Reading a Charged Interface: A Minibinder Against a Streptomyces Helicase Associated Domain

Target, a helicase associated domain-containing protein from Streptomyces (possibly one domain of it): MEALSDVDPGWCPEWEISWQRCCRLARAHVKAGGALPVRAGEVIVQGEDLAVWVAAQRAGWDRLMPAQQYLLQTIGIEPAAESEAVRPVRRSQDELWERNMAAARQFHTREGHLRVPRKHVEELAGEDGERSTAVRLGGWLDNTRRRADKFAAERRAELDELGMRW
Starting minibinder, 68 residues: NFDFEGGFSQEEIDEEIEYYRDELEEAGDMDAEEFADETAEHYFVGDEEDYEEEFRMLRAIYRFYFFN

Structure prediction before any mutation:
Amino acid sequence: MEALSDVDPGWCPEWEISWQRCCRLARAHVKAGGALPVRAGEVIVQGEDLAVWVAAQRAGWDRLMPAQQYLLQTIGIEPAAESEAVRPVRRSQDELWERNMAAARQFHTREGHLRVPRKHVEELAGEDGERSTAVRLGGWLDNTRRRADKFAAERRAELDELGMRW
Amino acid sequence: NFDFEGGFSQEEIDEEIEYYRDELEEAGDMDAEEFADETAEHYFVGDEEDYEEEFRMLRAIYRFYFFN
Repeated sequence: MEALSDVDPGWCPEWEISWQRCCRLARAHVKAGGALPVRAGEVIVQGEDLAVWVAAQRAGWDRLMPAQQYLLQTIGIEPAAESEAVRPVRRSQDELWERNMAAARQFHTREGHLRVPRKHVEELAGEDGERSTAVRLGGWLDNTRRRADKFAAERRAELDELGMRW
Repeated sequence: NFDFEGGFSQEEIDEEIEYYRDELEEAGDMDAEEFADETAEHYFVGDEEDYEEEFRMLRAIYRFYFFN
């Protein structure tokens, strides 16, 4: 059955074939509604003990390529217990705030207000030769209004300075 | 098919589906975890503890929207 391989985004031919196979099997198990097993022998698929394989990936997380780490995270595999307080593939919440605020400031500098349509995308110019970053500023501002009680008064004041309409 | 281990009432799920309906309809080939990651990256507001709850909510609305 070849259909399982059609949906594996980010595959790299340089990865070991056994790794790619086990990742596909674990992904298929989760997509079928199965929980990732934690005990050896709990789930064996095509001769592979998924709990053993998952445990090995969690224990050896730092030796994985970033793309492998990303793929494992998409099916709920995380670094071993020490890393539950750390999520190395996602941006910190401060980084997300700063990116979105940069887009808000750029829009305000250009337009003179912060009345951004919900579907507006603001392009932040890349510095140091990097590509521009597309920020979904309208949706983010709209969600900021919905979640106004979730962030500090200092952050609210930053938006107020740009003429945020609450 | 959905349970309360995510900690969300049906009313909360329904409200979030309406808010994220365009994103859900544009999800394409994403699975639930991909949708939650992508949507949270673009729209999330809060601290790190709020992020975990938002991720679980986004995953839940995806599963309800596509598999209910």

The target's site is rich in arginine and lysine, with Trp140 and Phe151 offering greasy surface among the charges. The starting binder met it with three helices. On helix 1, Glu16, Asp22 and Glu23 formed salt bridges with the target's Arg146 and Arg147, Lys119, and Arg118 respectively, while Tyr19 lay among Arg118, Asp142, Asn143 and Arg146. On helix 2, Glu38 paired with Arg136, and Glu41 with Arg91 and Arg99. Phe44 and Val45, in the loop that follows, covered Gln93 and the Trp140 to Phe151 patch. Helix 3 added Glu48, Tyr51 and Glu54.

Every structure and every outcome here was computed; nothing was measured. Each round tested one or more mutations on the current lead, the best design up to that point.

Round 1. The mutation was tryptophan in place of Tyr20 on helix 1, where the tyrosine only grazed the target's Asn143 and Arg146. The variant ranked about level with the start, so the starting design remained the current lead. Trp20 rested more firmly on Asn143, but the binder's pose shifted. One large aromatic probably did much the same job as the other.

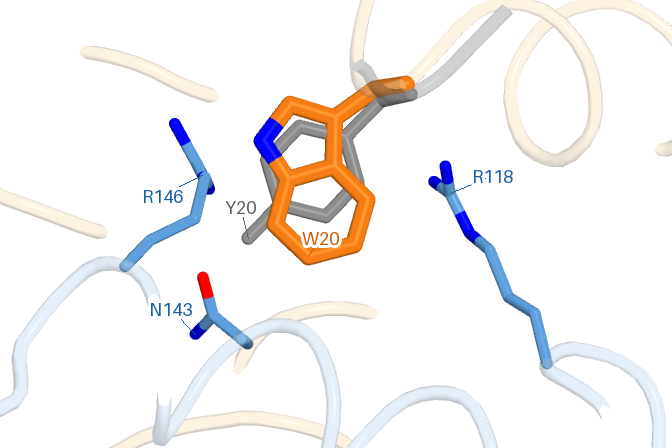
Tryptophan in place of the binder's Tyr20 beside the target's Arg118, Asn143 and Arg146 (old side chain gray, new one orange, target residues blue). In every panel, a dashed line is a polar contact in that particular model; the text goes by what most predictions agree on, which may be fewer bonds.

Round 2. Three mutations came together: arginine in place of Glu23, which paired with the target's Arg118; aspartate in place of Glu38, which paired with Arg136; and histidine in place of Phe44, which lay against Gln93. The variant scored far below the current lead and was dropped. Asp38 kept its salt bridge and His44 made a backbone hydrogen bond to Trp140, but Arg23 now sat near Arg136. Repulsion between those like charges may have contributed, though the three effects cannot be separated.

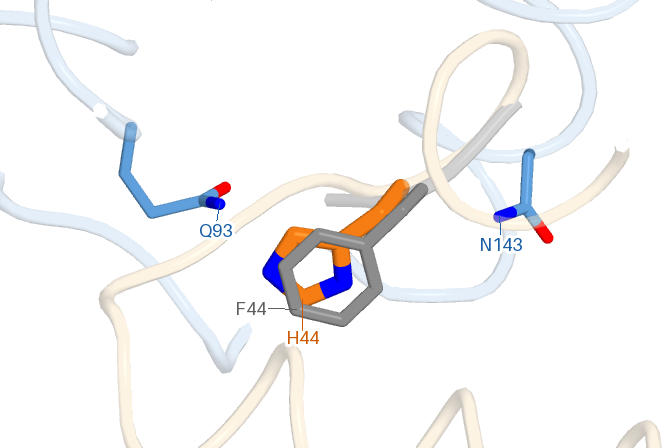
Histidine in place of the binder's Phe44 near the target's Gln93 and Asn143.

Round 3. On helix 2, tyrosine replaced Asp37, which had no steady target contact, and aspartate replaced Glu41, which bridged Arg91 and Arg99. On helix 3, tyrosine replaced Phe66, which was away from the target. Predicted affinity was higher, and the triple mutant became the current lead. Tyr37's side chain hydrogen-bonded to the backbone of Pro88 and Val89 and lay against Pro88 and Arg90. Asp41 kept the old contacts, and Tyr66 still made none. The new contacts make Tyr37 a plausible contributor, but no variant isolated it.

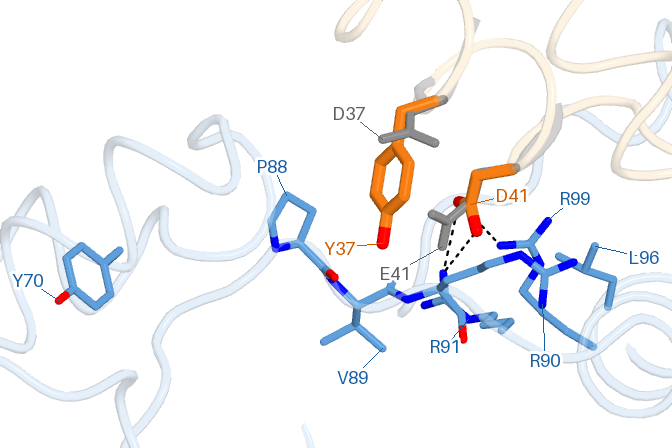
Tyrosine in place of Asp37 and aspartate in place of Glu41 on the binder, near the target's Tyr70, Pro88, Val89, Arg90, Arg91, Leu96 and Arg99.

Round 4. Threonine replaced Asp31 and leucine replaced Tyr62, neither of which had a steady target contact, while leucine also replaced Ala40, which just brushed the target's Leu96. Computed binding went down, and the lead from round 3 stayed. Leu40 came no closer to Leu96. The pose shifted: Tyr43 gained contact with Trp140 and Asn143, but Glu16 lost its salt bridge with Arg147 and Glu48 its hydrogen bond to the backbone of Gln93. Those losses may explain the drop, whichever mutation caused them.

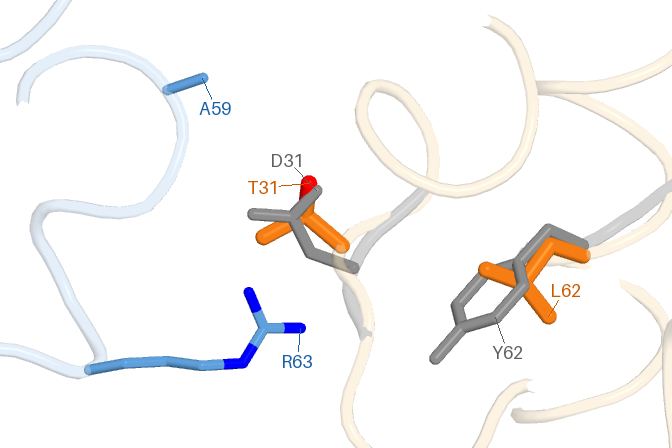
Threonine in place of Asp31 and leucine in place of Tyr62 on the binder, with the target's Ala59 and Arg63.

Round 5. Proline took the place of His42 on helix 2, where the histidine hydrogen-bonded to the target's Arg136 and lay against it. The variant ranked far lower and was not kept. No reliable complex was predicted, so there were no new contacts to read. Proline commonly disrupts helices, which is the likely reason.

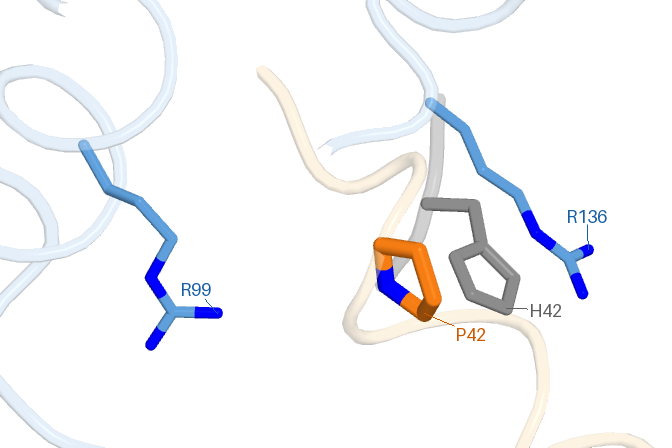
Proline in place of the binder's His42 near the target's Arg99 and Arg136.

Round 6. Leucine replaced Ala40 again, this time alone, at the spot on helix 2 that only skimmed Leu96. It is expected to reduce affinity, and the lead was unchanged. Leu40 gained no real contact, while Glu48 lost its hold on Gln93. The extra bulk probably disturbed the fit without earning anything in return.

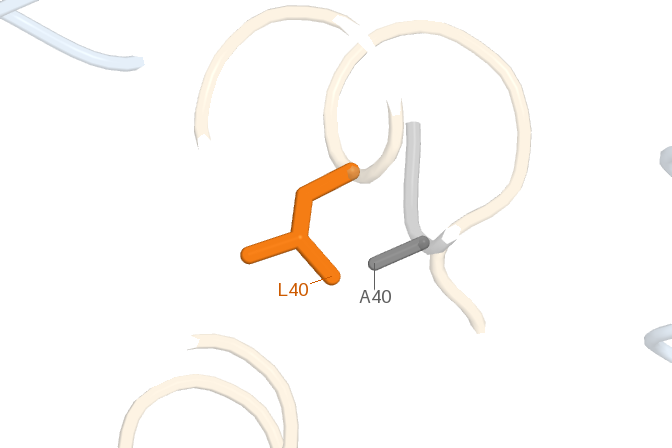
Leucine in place of the binder's Ala40, with no target residue close enough to be drawn.

Round 7. Phenylalanine replaced Tyr19, whose side chain hydrogen-bonded to Asp142 and to the backbone of Asn143. Tryptophan replaced Tyr20, and aspartate replaced Glu38, which had no steady target contact in this lead. Together they scored far below it and were set aside. Phe19 kept the backbone hydrogen bond to Arg118 and lay against Arg118, Asp142 and Arg146, and Trp20 touched Asn143. However, Asp41 lost its salt bridges with Arg91 and Arg99. That loss of charge pairing may account for the fall, but the round does not say which mutation caused it.

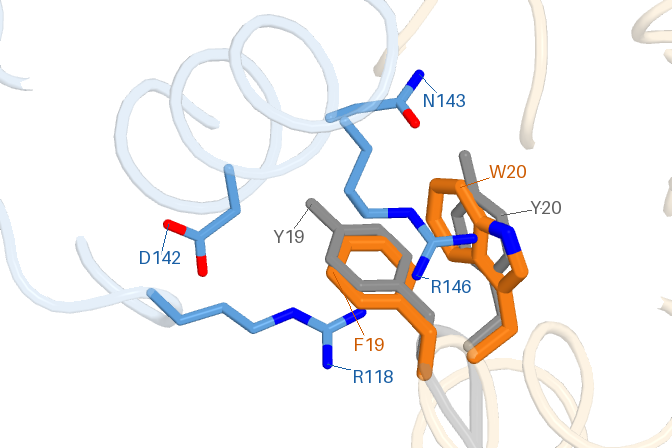
Phenylalanine in place of Tyr19 and tryptophan in place of Tyr20 on the binder, near the target's Arg118, Asp142, Asn143 and Arg146.

Round 8. Glutamate replaced Asp22, the partner of Lys119; glutamate also replaced His42, which held Arg136; and aspartate replaced Glu54, the partner of Arg147. Predicted affinity was far lower, and the lead stood. The model gave no trustworthy placement for any of the three. All the new residues were acidic and faced basic partners, so charge alone does not explain the result; side-chain length and shape may matter here.

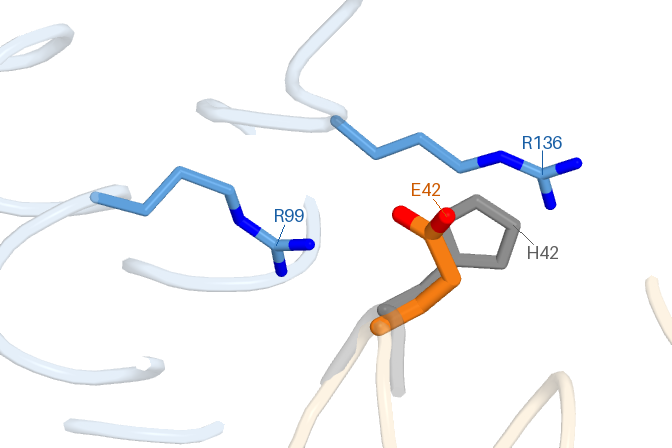
Glutamate in place of the binder's His42 near the target's Arg99 and Arg136.

Round 9. Tyrosine replaced Glu16 on helix 1, which formed salt bridges with the target's Arg146 and Arg147. The variant ranked lower and was not carried forward. Tyr16 merely grazed the two arginines. The pose moved, bringing the binder's Phe4 to the target's Glu16 and Met65, and its Gly7 to Gln57. Those gains apparently did not repay the lost negative charge.

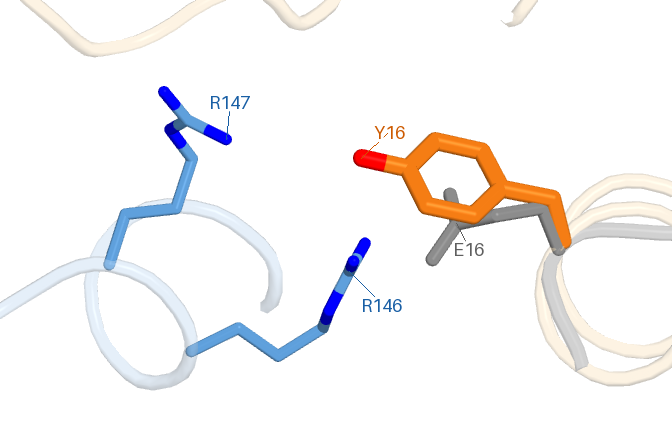
Tyrosine in place of the binder's Glu16 beside the target's Arg146 and Arg147.

Round 10. Glycine replaced Ala40, the small helix 2 residue near Leu96. Computed binding went down sharply, leaving the lead as it was. The prediction did not settle on a dependable complex. Glycine tends to loosen helices, a likely reason given how little Ala40 touched.

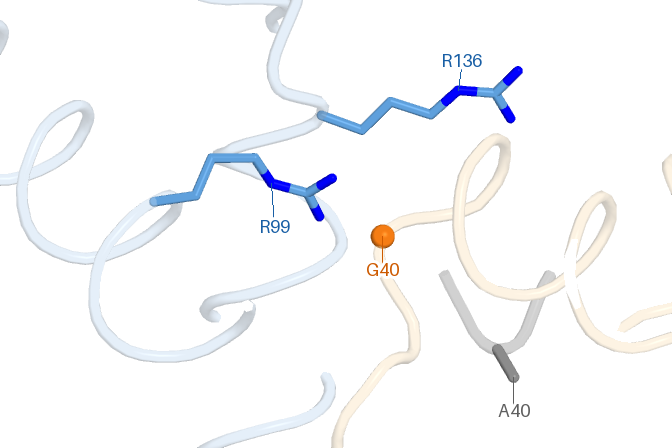
Glycine in place of the binder's Ala40, with the target's Arg99 and Arg136.

Round 11. Tyrosine replaced Asp22, which paired with Lys119; phenylalanine replaced Tyr37, which held Pro88, Val89 and Arg90; and glutamate replaced Phe44, which lay against Leu96. The trio scored far below the lead and was rejected. No usable interface was predicted. The changes removed a negative charge, a hydrogen-bonding hydroxyl and a greasy ring, and any of these might have mattered.

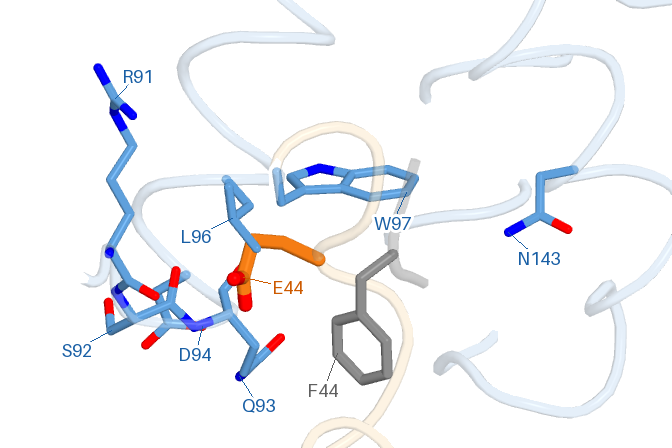
Glutamate in place of the binder's Phe44 near the target's Arg91, Ser92, Gln93, Asp94, Leu96, Trp97 and Asn143.

Round 12. Phenylalanine replaced Tyr19 alone, giving up the side-chain hydrogen bonds to Asp142 and the backbone of Asn143. The variant ranked higher and became the current lead. Phe19 kept its backbone hydrogen bond to Arg118 and lay against Arg118, Asp142, Asn143 and Arg146. Elsewhere, Glu48 reached Ser92 and Phe55 reached Arg87, while Tyr43 lost a hydrogen bond to Arg136. The broader ring contact probably outweighed the lost hydroxyl.

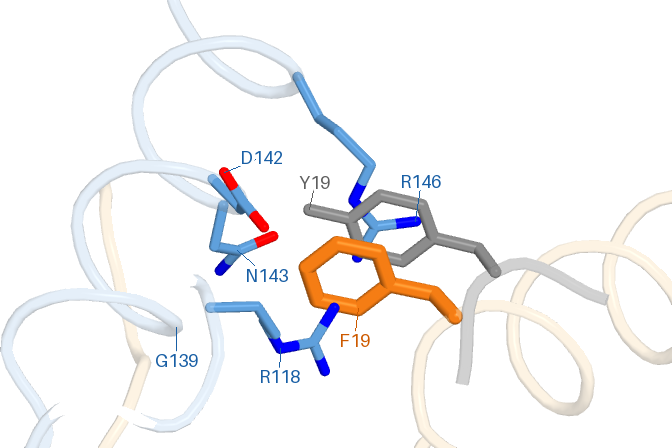
Phenylalanine in place of the binder's Tyr19 among the target's Arg118, Gly139, Asp142, Asn143 and Arg146.

Round 13. Tryptophan replaced Glu33 on helix 2, which was only marginally in touch with Arg87. The two designs scored about equally, and the lead was retained. Trp33 covered Arg87 and Pro88, but Phe55 lost Arg87 and Glu48 lost Ser92. The new contact seems to have been traded for old ones.

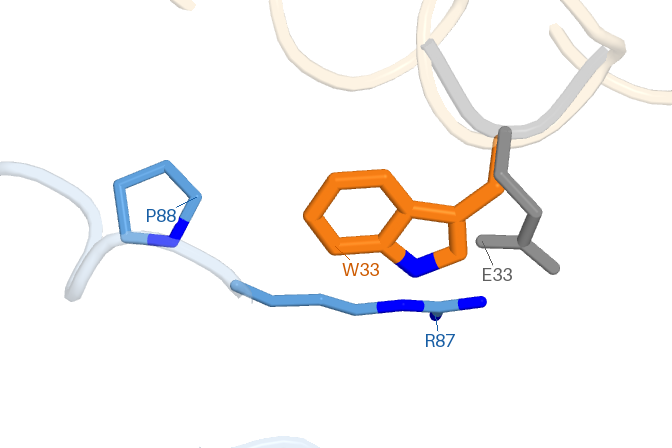
Tryptophan in place of the binder's Glu33 beside the target's Arg87 and Pro88.

Round 14. Glutamine replaced Tyr20, which lightly touched Arg118, Asn143 and Arg146. It is expected to reduce affinity greatly, so the lead did not change. No convincing complex emerged. Tryptophan had been tolerated here in round 1, which suggests that the aromatic ring matters more than the slight contacts imply.

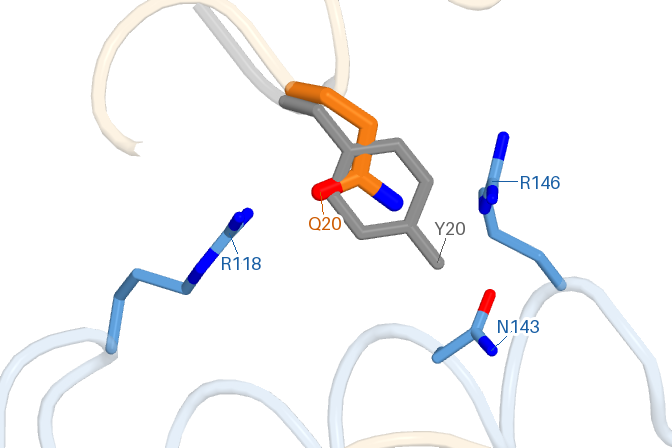
Glutamine in place of the binder's Tyr20 near the target's Arg118, Asn143 and Arg146.

Round 15. Leucine replaced Asp50 on helix 3, which formed a salt bridge with Lys150. Predicted affinity was much lower, and the mutation was discarded. Leu50 still lay against Lys150, but could not pair with its charge. The pose shifted too, costing Asp41 its bridge to Arg99 and His42 its hydrogen bond to Arg136. Losing the negative charge is the simplest explanation.

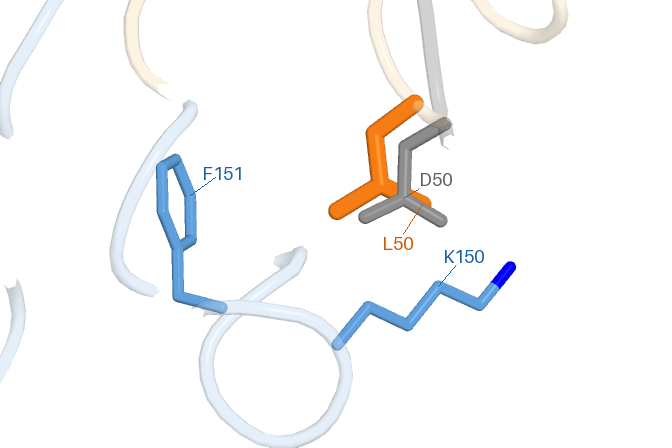
Leucine in place of the binder's Asp50 beside the target's Lys150 and Phe151.

Round 16. Isoleucine replaced Phe19, whose ring touched Arg118, Asp142, Asn143 and Arg146. The variant ranked far below the lead and went no further. Ile19 kept the backbone hydrogen bond to Arg118, but its side chain covered only Arg146. A greasy side chain without a flat ring apparently could not span the same surface.

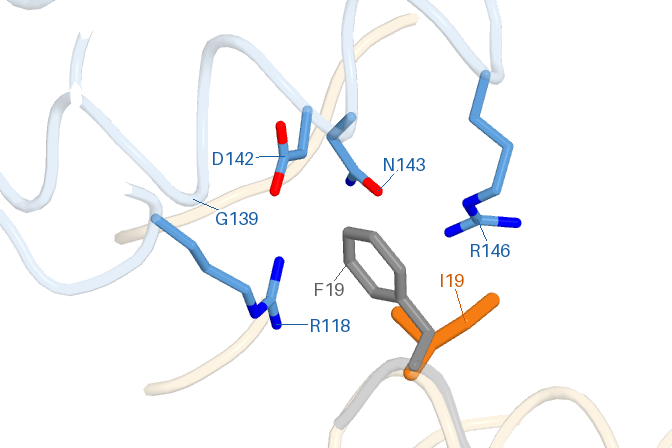
Isoleucine in place of the binder's Phe19 near the target's Arg118, Gly139, Asp142, Asn143 and Arg146.

Round 17. Three helix 3 residues changed: alanine for Asp50, the partner of Lys150; leucine for Tyr51, which lay against Arg90; and tryptophan for Phe55, which lay against Arg87. Computed binding went down, and the lead held. Ala50 touched nothing steadily, Leu51 made only faint contacts, and Trp55 moved onto Arg90, while Glu48 lost its salt bridge there. Lost charge pairing may be part of the cause, but the mutations were not separated.

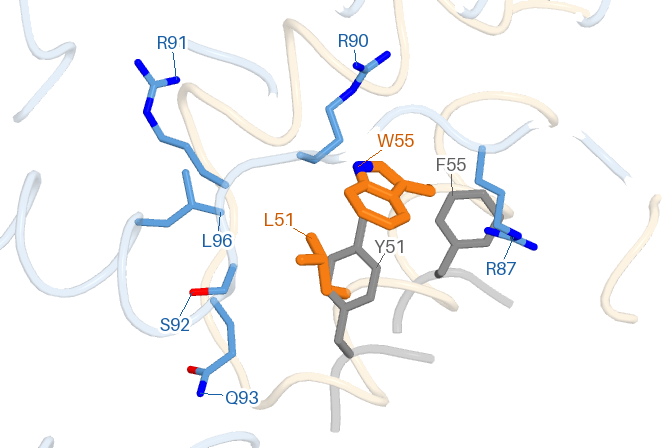
Leucine in place of Tyr51 and tryptophan in place of Phe55 on the binder, near the target's Arg87, Arg90, Arg91, Ser92, Gln93 and Leu96.

Round 18. Arginine replaced Phe19, glutamine replaced His42 on Arg136, and aspartate replaced Glu52, which hardly met Arg87. Together they scored far below the lead, which was kept. Arg19 sat close to the target's Arg146, and Glu16 lost its bridge to Arg147. Gln42 still hydrogen-bonded, now to the backbone of Arg136. Repulsion between Arg19 and Arg146 is a likely factor, though not an isolated one.

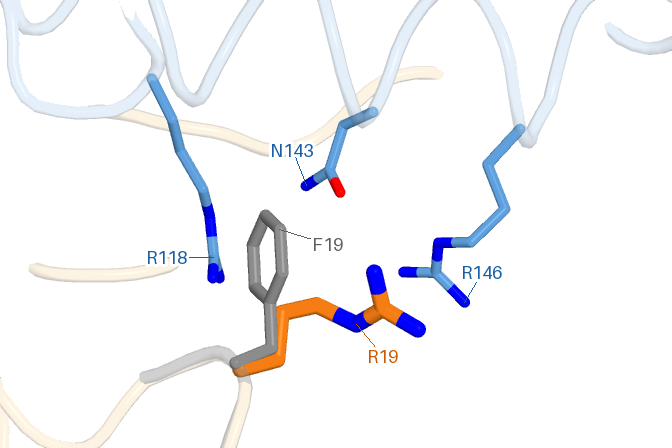
Arginine in place of the binder's Phe19 near the target's Arg118, Asn143 and Arg146.

Round 19. Tryptophan replaced Phe19, lysine replaced Glu23, which paired with Arg118, and tryptophan replaced His42 on Arg136. Predicted affinity was far lower, and the lead survived. Trp19 no longer touched Arg118, Lys23 made only slight contact with Arg136, and Asp50 lost its bridge to Lys150. Swapping a negative charge for a positive one on this basic surface probably hurt, but the two tryptophans cannot be excluded.

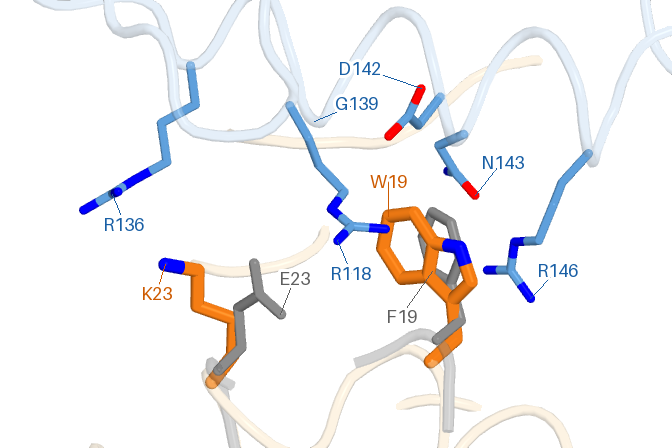
Tryptophan in place of Phe19 and lysine in place of Glu23 on the binder, near the target's Arg118, Arg136, Gly139, Asp142, Asn143 and Arg146.

The overall best was therefore the round 12 design. It carries Phe19, Tyr37, Asp41 and Tyr66, and is predicted to rank far above the start.

Final design: NFDFEGGFSQEEIDEEIEFYRDELEEAGDMDAEEFAYETADHYFVGDEEDYEEEFRMLRAIYRFYYFN

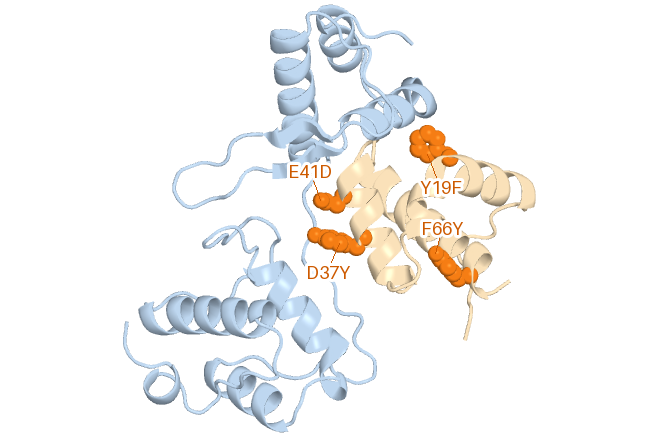
The whole final complex, with the target pale blue, the binder pale orange, and the side chains that differ from the start as orange spheres.

What does this target want from a binder? The predictions favor negative charge set against its arginines and lysines. Glu16 and Asp50 have the clearest support, since replacing either one alone lowered the ranking. Asp22, Glu23, Asp41 and Glu54 make similar pairings, but were tested only in combinations. Positive charge at position 23 appeared twice, both times in variants that fell far.

Position 19 favors a flat aromatic ring: phenylalanine ranked above tyrosine, and isoleucine fell far behind. Arginine and tryptophan also did badly there, though alongside other mutations. Position 20 accepts tyrosine or tryptophan, but not glutamine. Tyr37 looks useful against Pro88 and Arg90, and Phe44 against Gln93 and Leu96, with the same caution about combined mutations.

Position 40 favors small alanine, as leucine was worse and glycine much worse. His42 is best left alone: proline failed by itself, and glutamate, glutamine and tryptophan all failed in company. The things to avoid are positive charge facing the basic surface, helix-disrupting residues in helix 2, and added bulk that gains no contact or merely displaces another.